Mutating a minibinder against a Rap1a immunity protein domain

The target is the Rap1a immunity protein domain-containing protein from Owenweeksia hongkongensis.

Target sequence: MKKTIGVLMLVLIAFTGYSQDFEALPDMGFETKEDYKNHEAEVQECANYILNQNVVDNELNRLTCTAFMMDWMEGTPDYTFSIGSEFMDYCKGQIALQNVYMASLVKVALDGEPGADPQQISDNAREIFLDYCADENNKVKKNRAIKKALKAREEANNAE

Starting binder: MKIIEAVLSIIEEFEKRLSEEEKEELLKLAEKLAEEAEDEGKQERAARLIEKVFPVIYKFMEQ

Every structure and outcome here is a computed prediction; none is measured.

Mutant 1 makes Glu25→Thr and Leu29→Arg in helix 2 of the starting binder, which serves as the first template, or best design so far. Glu25 touches target Gln94 and Ile95 and hydrogen-bonds to the Ile95 backbone, while Leu29 rests against target Glu59. Once these mutations are made, the predicted interaction is severely undermined. Thr25 keeps no lasting contact. Arg29 forms a salt bridge with target Glu59 but sits near target Arg62, so charge repulsion may compound the lost hydrogen bond.

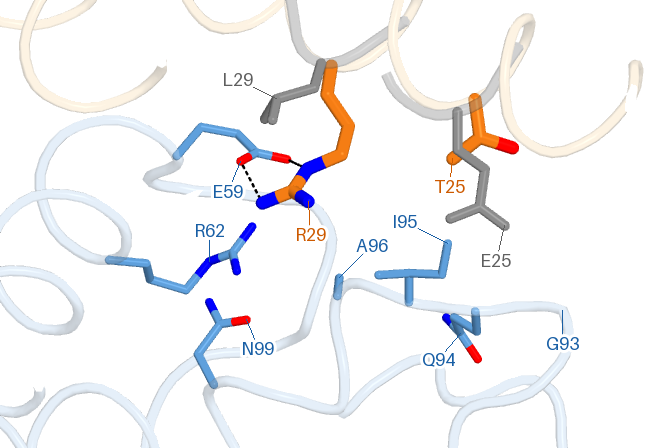
Leu29→Arg and Glu25→Thr near target Glu59, Arg62 and Ile95, with old side chains gray, new ones orange and target residues blue. Dashes in these pictures mark polar contacts in a single prediction; the text counts only contacts that most of the models share.

Mutant 2 pairs Glu25→Leu with Ile57→Asp in helix 3, where the isoleucine lies against target Met70, Gln98 and Met102. Placed in the template, the pair shifts predicted binding very unfavorably. Leu25 only grazes target Gly93. Asp57 hydrogen-bonds to target Gln98 and the Gly93 backbone, but these bonds probably cannot repay the cost of moving a charge into largely nonpolar surroundings.

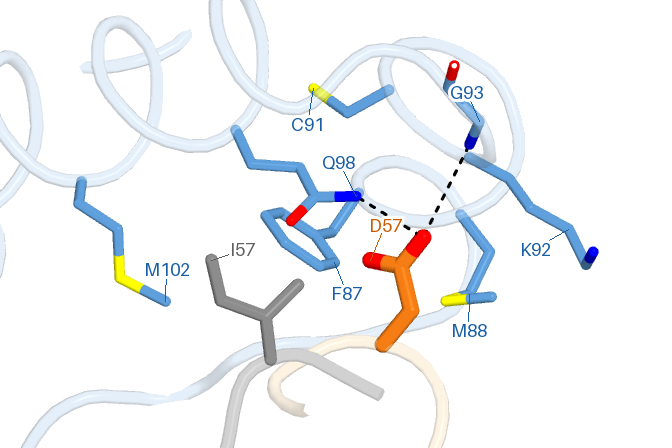
Ile57→Asp among target Met88, Gly93, Gln98 and Met102.

Mutant 3 carries Glu36→Leu and Lys42→Glu. Glu36, in helix 2, hydrogen-bonds to the backbone of target Glu59 and Leu60, and Lys42, in helix 3, leans on that same leucine. After these mutations, the binder is expected to hold on far more loosely than the template does. Leu36 merely brushes target Glu59, and Glu42 finds no steady partner. A leucine side chain cannot accept hydrogen bonds, which likely explains part of the loss.

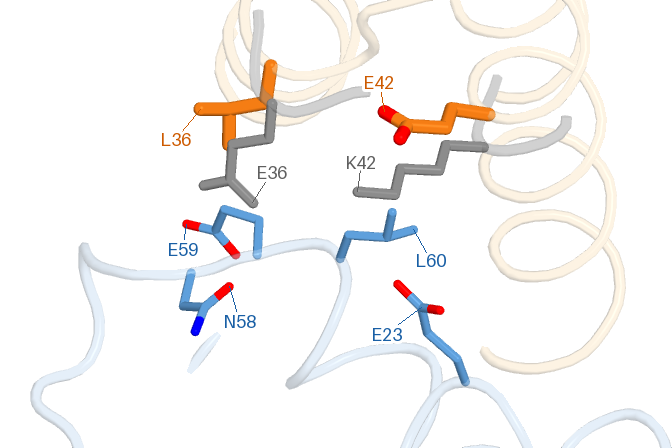
Glu36→Leu and Lys42→Glu with target Glu23, Asn58, Glu59 and Leu60.

Mutant 4 makes Glu51→Asn and Phe54→Tyr in helix 3. Glu51 has no regular target contact, and Phe54 sits against target Ile95. With both made, the binder is predicted to bind better, and this becomes the template. Asn51 stays out of contact, Tyr54 lightly touches target Leu63, Ile95 and Gln98, and binder Leu33 now reaches target Leu63. A small adjustment in packing may be responsible, though neither mutation can be credited alone.

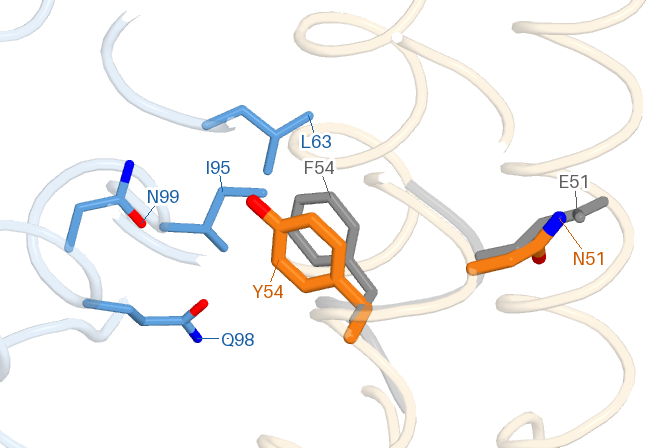
Phe54→Tyr and Glu51→Asn with target Leu63, Ile95 and Gln98.

Mutant 5 combines Glu25→Pro and Lys42→Asn. In this template Glu25 touches target Gly93 and Ile95, and Lys42 touches target Leu60. Once the mutations are made, the modelled interaction is weakened. Both new residues keep those partners, while binder Val53 loses target Met70. The contacts offer no clear cause, but proline lacks a backbone NH and may strain helix 2.

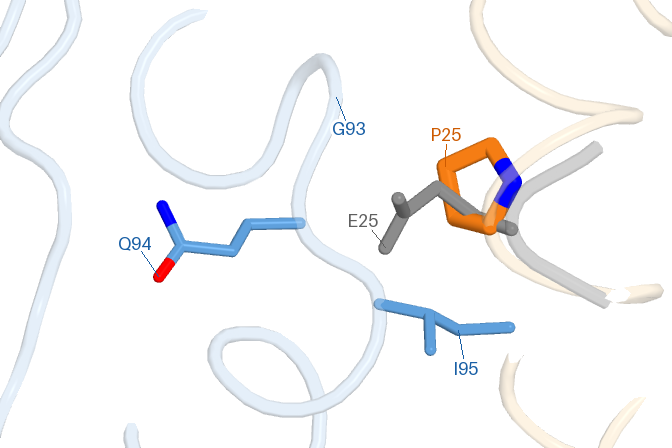
Glu25→Pro beside target Gly93, Gln94 and Ile95.

Mutant 6 has Leu29→Asn, at the contact with target Glu59, and Arg48→Met, at a helix 3 position with no steady partner. In the template, they shift computed binding unfavorably. Asn29 still meets Glu59 and Met48 remains free, but binder Lys32 no longer lies against that glutamate. Asparagine is more polar than leucine and less suited to helices, so it may support this patch less well.

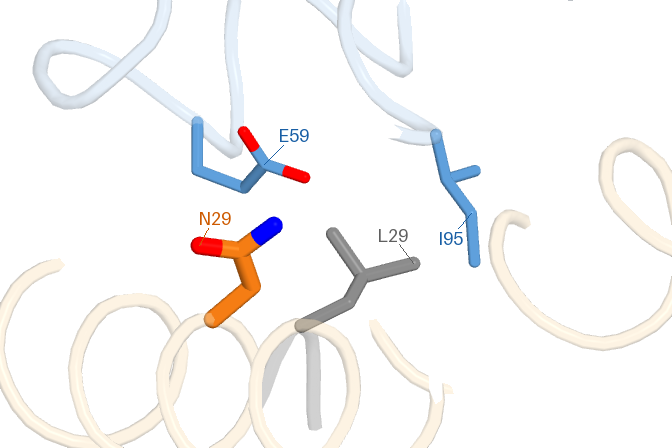
Leu29→Asn with target Glu59 and Ile95.

Mutant 7 joins Glu25→Thr, next to target Gly93 and Ile95, with Arg48→Gln, outside the contacts. After these mutations, the modelled binder grips the target much more loosely than the template does. Thr25 retains only Ile95, and Gln48 has no steady partner. Threonine's branching close to the backbone may suit the helix poorly, although an indirect role for Arg48 cannot be excluded.

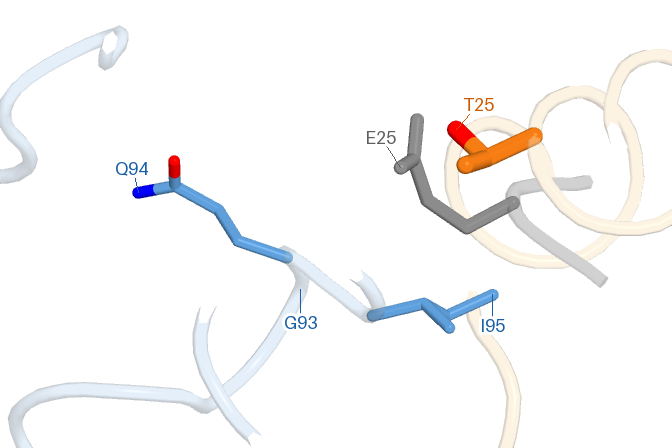
Glu25→Thr beside target Gly93, Gln94 and Ile95.

Mutant 8 makes Glu21→Gln and Glu25→Asp in helix 2. Both glutamates touch target Gly93, and Glu25 also meets target Ile95. With these mutations, the binder is expected to bind about equally well, and the template is kept. Gln21 retains Gly93, Asp25 retains Ile95, and binder Glu22 gains a hydrogen bond to the Gly93 backbone, perhaps making up for the shorter side chain at 25.

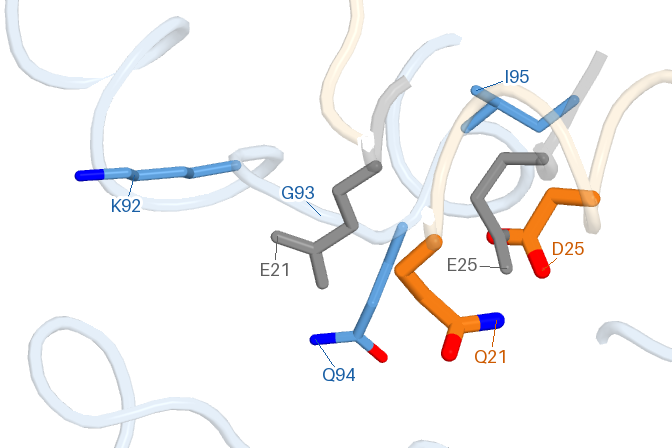
Glu25→Asp and Glu21→Gln along target Lys92, Gly93, Gln94 and Ile95.

Mutant 9 carries Arg17→Val in helix 1 and Phe60→Leu in helix 3. Arg17 has no stable target contact, and Phe60 rests on target Ile83. Once both are made, the predicted interaction is strengthened, and the mutant becomes the template. Val17 remains out of contact, binder Leu60 keeps Ile83, and binder Glu22 picks up target Ile95. Leucine may fit this nonpolar spot more easily than a rigid ring, but the contacts do not settle which mutation helps.

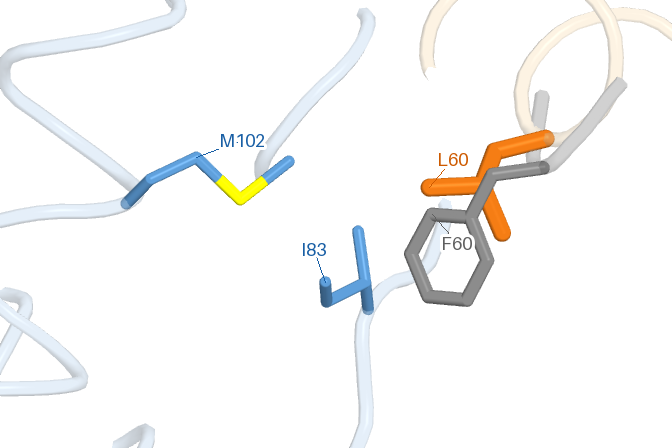
Phe60→Leu with target Ile83 and Met102.

Mutant 10 makes Leu26→Val and Glu36→Met in helix 2. Leu26 lies against target Ile95, and Glu36 bonds to the backbone of target Glu59 and Leu60. Placed in the template, they move predicted binding sharply for the worse. Val26 hardly reaches Ile95, and Met36 keeps only target Asn58. As in mutant 3, the missing backbone hydrogen bonds are a likely cause, here alongside thinner packing at 26.

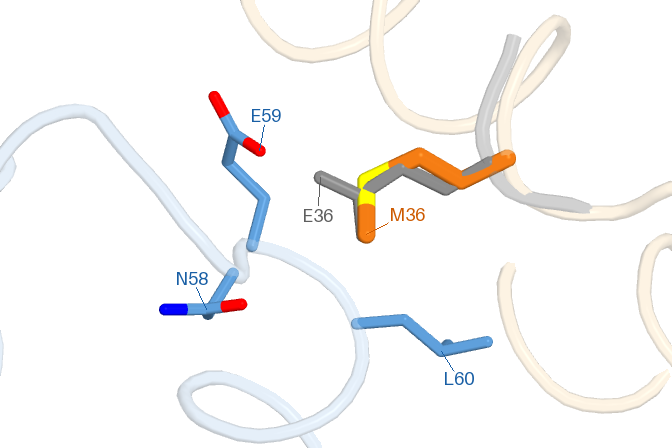
Glu36→Met facing target Asn58, Glu59 and Leu60.

Mutant 11 has Leu26→Ile and Leu60→Phe, at the binder leucines touching target Ile95 and Ile83, respectively. After these mutations, the binder is predicted to hold on more loosely than the template does. Both contacts persist, so they explain little. The result agrees with a preference for leucine at binder position 60, but the altered branching at 26 could also be responsible.

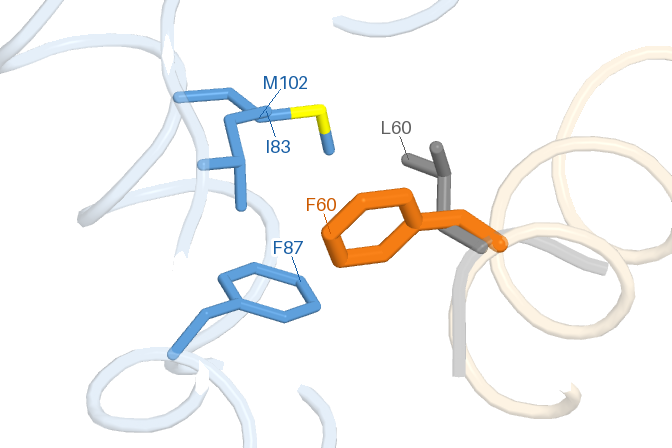
Leu60→Phe with target Ile83, Phe87 and Met102.

Mutant 12 makes Glu22→Gln and Lys32→Arg in helix 2. Glu22 touches target Ile95, while Lys32 lies along target Glu59 and hydrogen-bonds to the target Val56 backbone. With both made, the binder is expected to bind about as well as before, and the template stands. Gln22 loses its contact, and Arg32 trades the backbone bond for a salt bridge with Glu59. The gains and losses plausibly cancel.

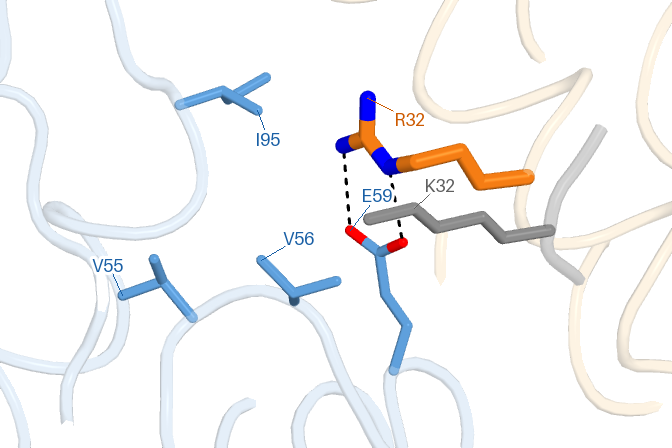
Lys32→Arg near target Val55, Val56 and Glu59.

Mutant 13 combines Glu22→Asn and Leu29→Tyr, replacing residues that touch target Ile95 and Glu59, respectively. Once they are made, the computed interaction is greatly weakened. Asn22 just skims target Gly93, while Tyr29 spans Glu59 and Ile95. The contacts do not account for so large a drop; the ring may be too bulky, or asparagine may destabilize the helix.

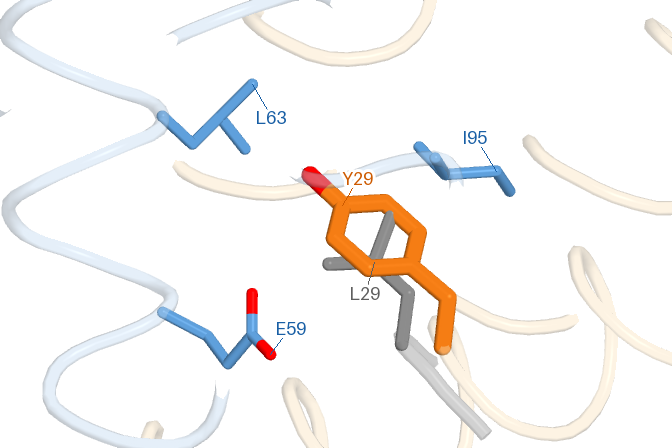
Leu29→Tyr with target Glu59, Leu63 and Ile95.

Mutant 14 carries Leu33→Pro and Leu60→Gly. Binder Leu33, in helix 2, nestles against target Glu59, Leu60 and Leu63, and the binder's own Leu60 meets target Ile83. In the template, the pair shifts predicted binding very unfavorably. The binder can no longer be placed reliably on the target, so its contacts are unknown. Proline and glycine both disfavor helices, and they probably disturb the binding helices as well as removing nonpolar surface.

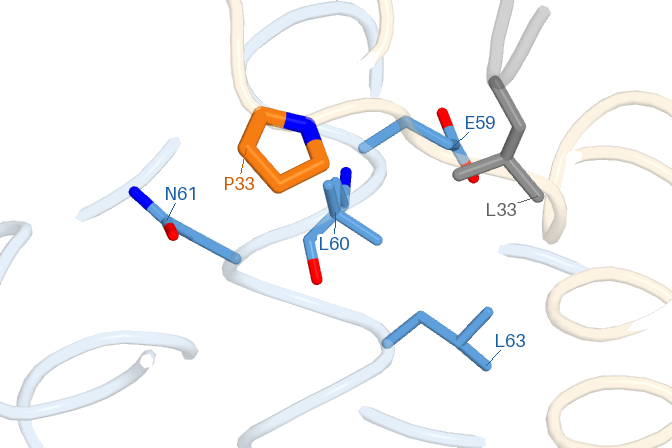
Leu33→Pro, with the mutant overlaid on the template's pose, near target Glu59, Leu60 and Leu63.

Mutant 15 makes Leu26→Tyr and Lys52→Val. Leu26 touches target Ile95, and Lys52, in helix 3, forms a salt bridge with target Asp71. After these mutations, the binder's predicted hold is far looser than the template's. Tyr26 still meets Ile95, but binder Glu22 loses that residue, and Val52 has no lasting contact. The missing salt bridge is a likely contributor, possibly with crowding by the tyrosine.

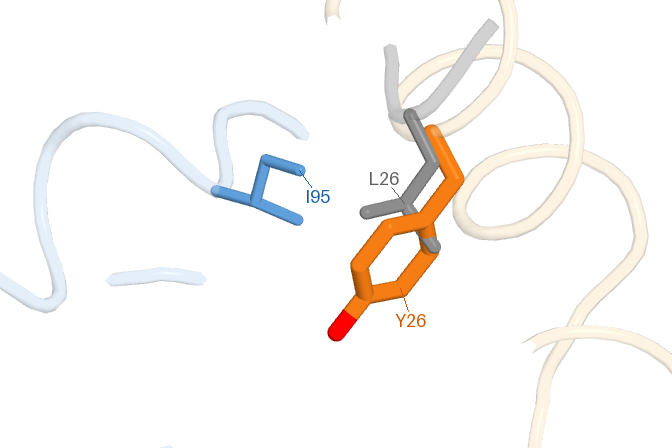
Leu26→Tyr beside target Ile95.

Mutant 16 has Ile57→Val and Met61→Asp in helix 3. Ile57 contacts target Met70, Phe87 and Gln98, and Met61 contacts target Phe87 and Met88. With both made, the binder is predicted to bind much worse. Val57 falls short of Met70, and Asp61 loses Phe87. This mostly hydrophobic patch probably suffers from the reduced coverage, the added charge, or both.

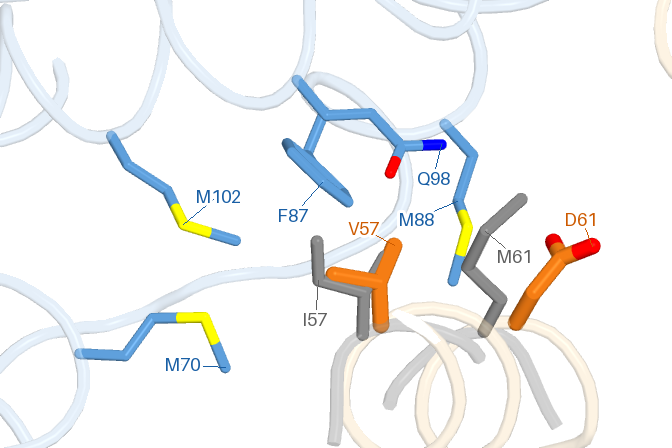
Ile57→Val and Met61→Asp among target Met70, Phe87, Met88 and Gln98.

Mutant 17 pairs Glu25→Gln with Val56→Lys. Glu25 touches target Ile95, and Val56, in helix 3, rests on target Met70. Once these mutations are made, the predicted interaction is strengthened, and both enter the template. Gln25 hydrogen-bonds to the backbone of target Gly93 and Ile95. Lys56 keeps Met70 and adds salt bridges to target Asp71 and Glu74, while binder Tyr58 gains a hydrogen bond to target Gln98. Either mutation could help: glutamine can both donate and accept hydrogen bonds, and lysine offers a nonpolar stem with a positive tip.

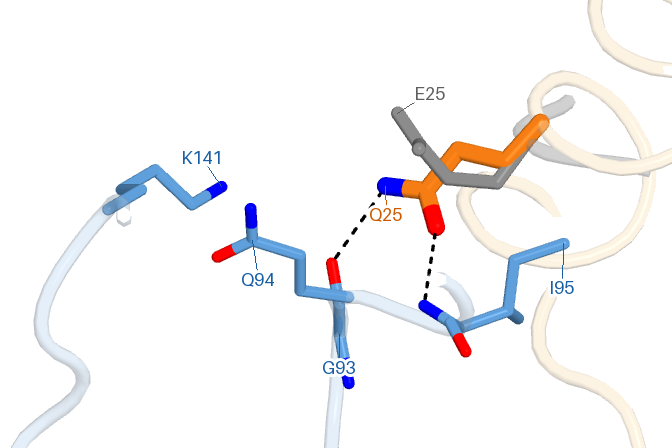
Glu25→Gln with target Gly93, Gln94, Ile95 and Lys141.

Mutant 17 is the best design overall, with far better predicted binding than the start. It carries Arg17→Val, Glu25→Gln, Glu51→Asn, Phe54→Tyr, Val56→Lys and Phe60→Leu.

Final binder: MKIIEAVLSIIEEFEKVLSEEEKEQLLKLAEKLAEEAEDEGKQERAARLINKVYPKIYKLMEQ

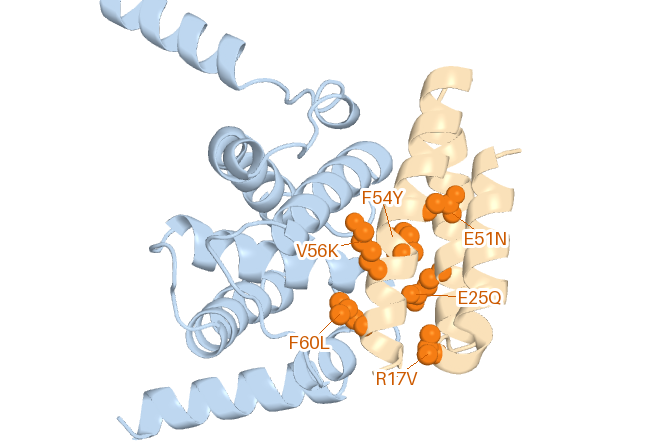
The whole final complex, with the target pale blue, the binder pale orange and side chains that differ from the start as orange spheres.

The predictions favor a binder that presents a nonpolar face on helices 2 and 3, edged with well-placed polar groups. Because the mutations come in pairs, preferences at single positions are inferences. Aliphatic side chains carry the core: binder Leu33, Leu49 and Val53 around target Leu63, and binder Leu26 on target Ile95. Sizeable nonpolar residues are also favored at binder Ile57, Leu60 and Met61, which together cover target Met70, Ile83 and Phe87. At binder position 29, leucine fares better than arginine, asparagine or tyrosine.

At the edges, the predictions favor hydrogen bonds to the target's backbone, from binder Glu36 to target Glu59 and Leu60, and from binder Gln25 to the target loop and helix at Gly93 and Ile95. They also favor long, positive side chains facing the target's acids: lysines at binder positions 52 and 56 toward Asp71 and Glu74, and lysine or arginine at 32 toward Glu59. In the binder, they argue against proline or glycine in the binding helices, aspartate at 57 or 61, nonpolar replacements at 25, 36 or 52, threonine at 25, and reshaping the leucines at 26 and 29.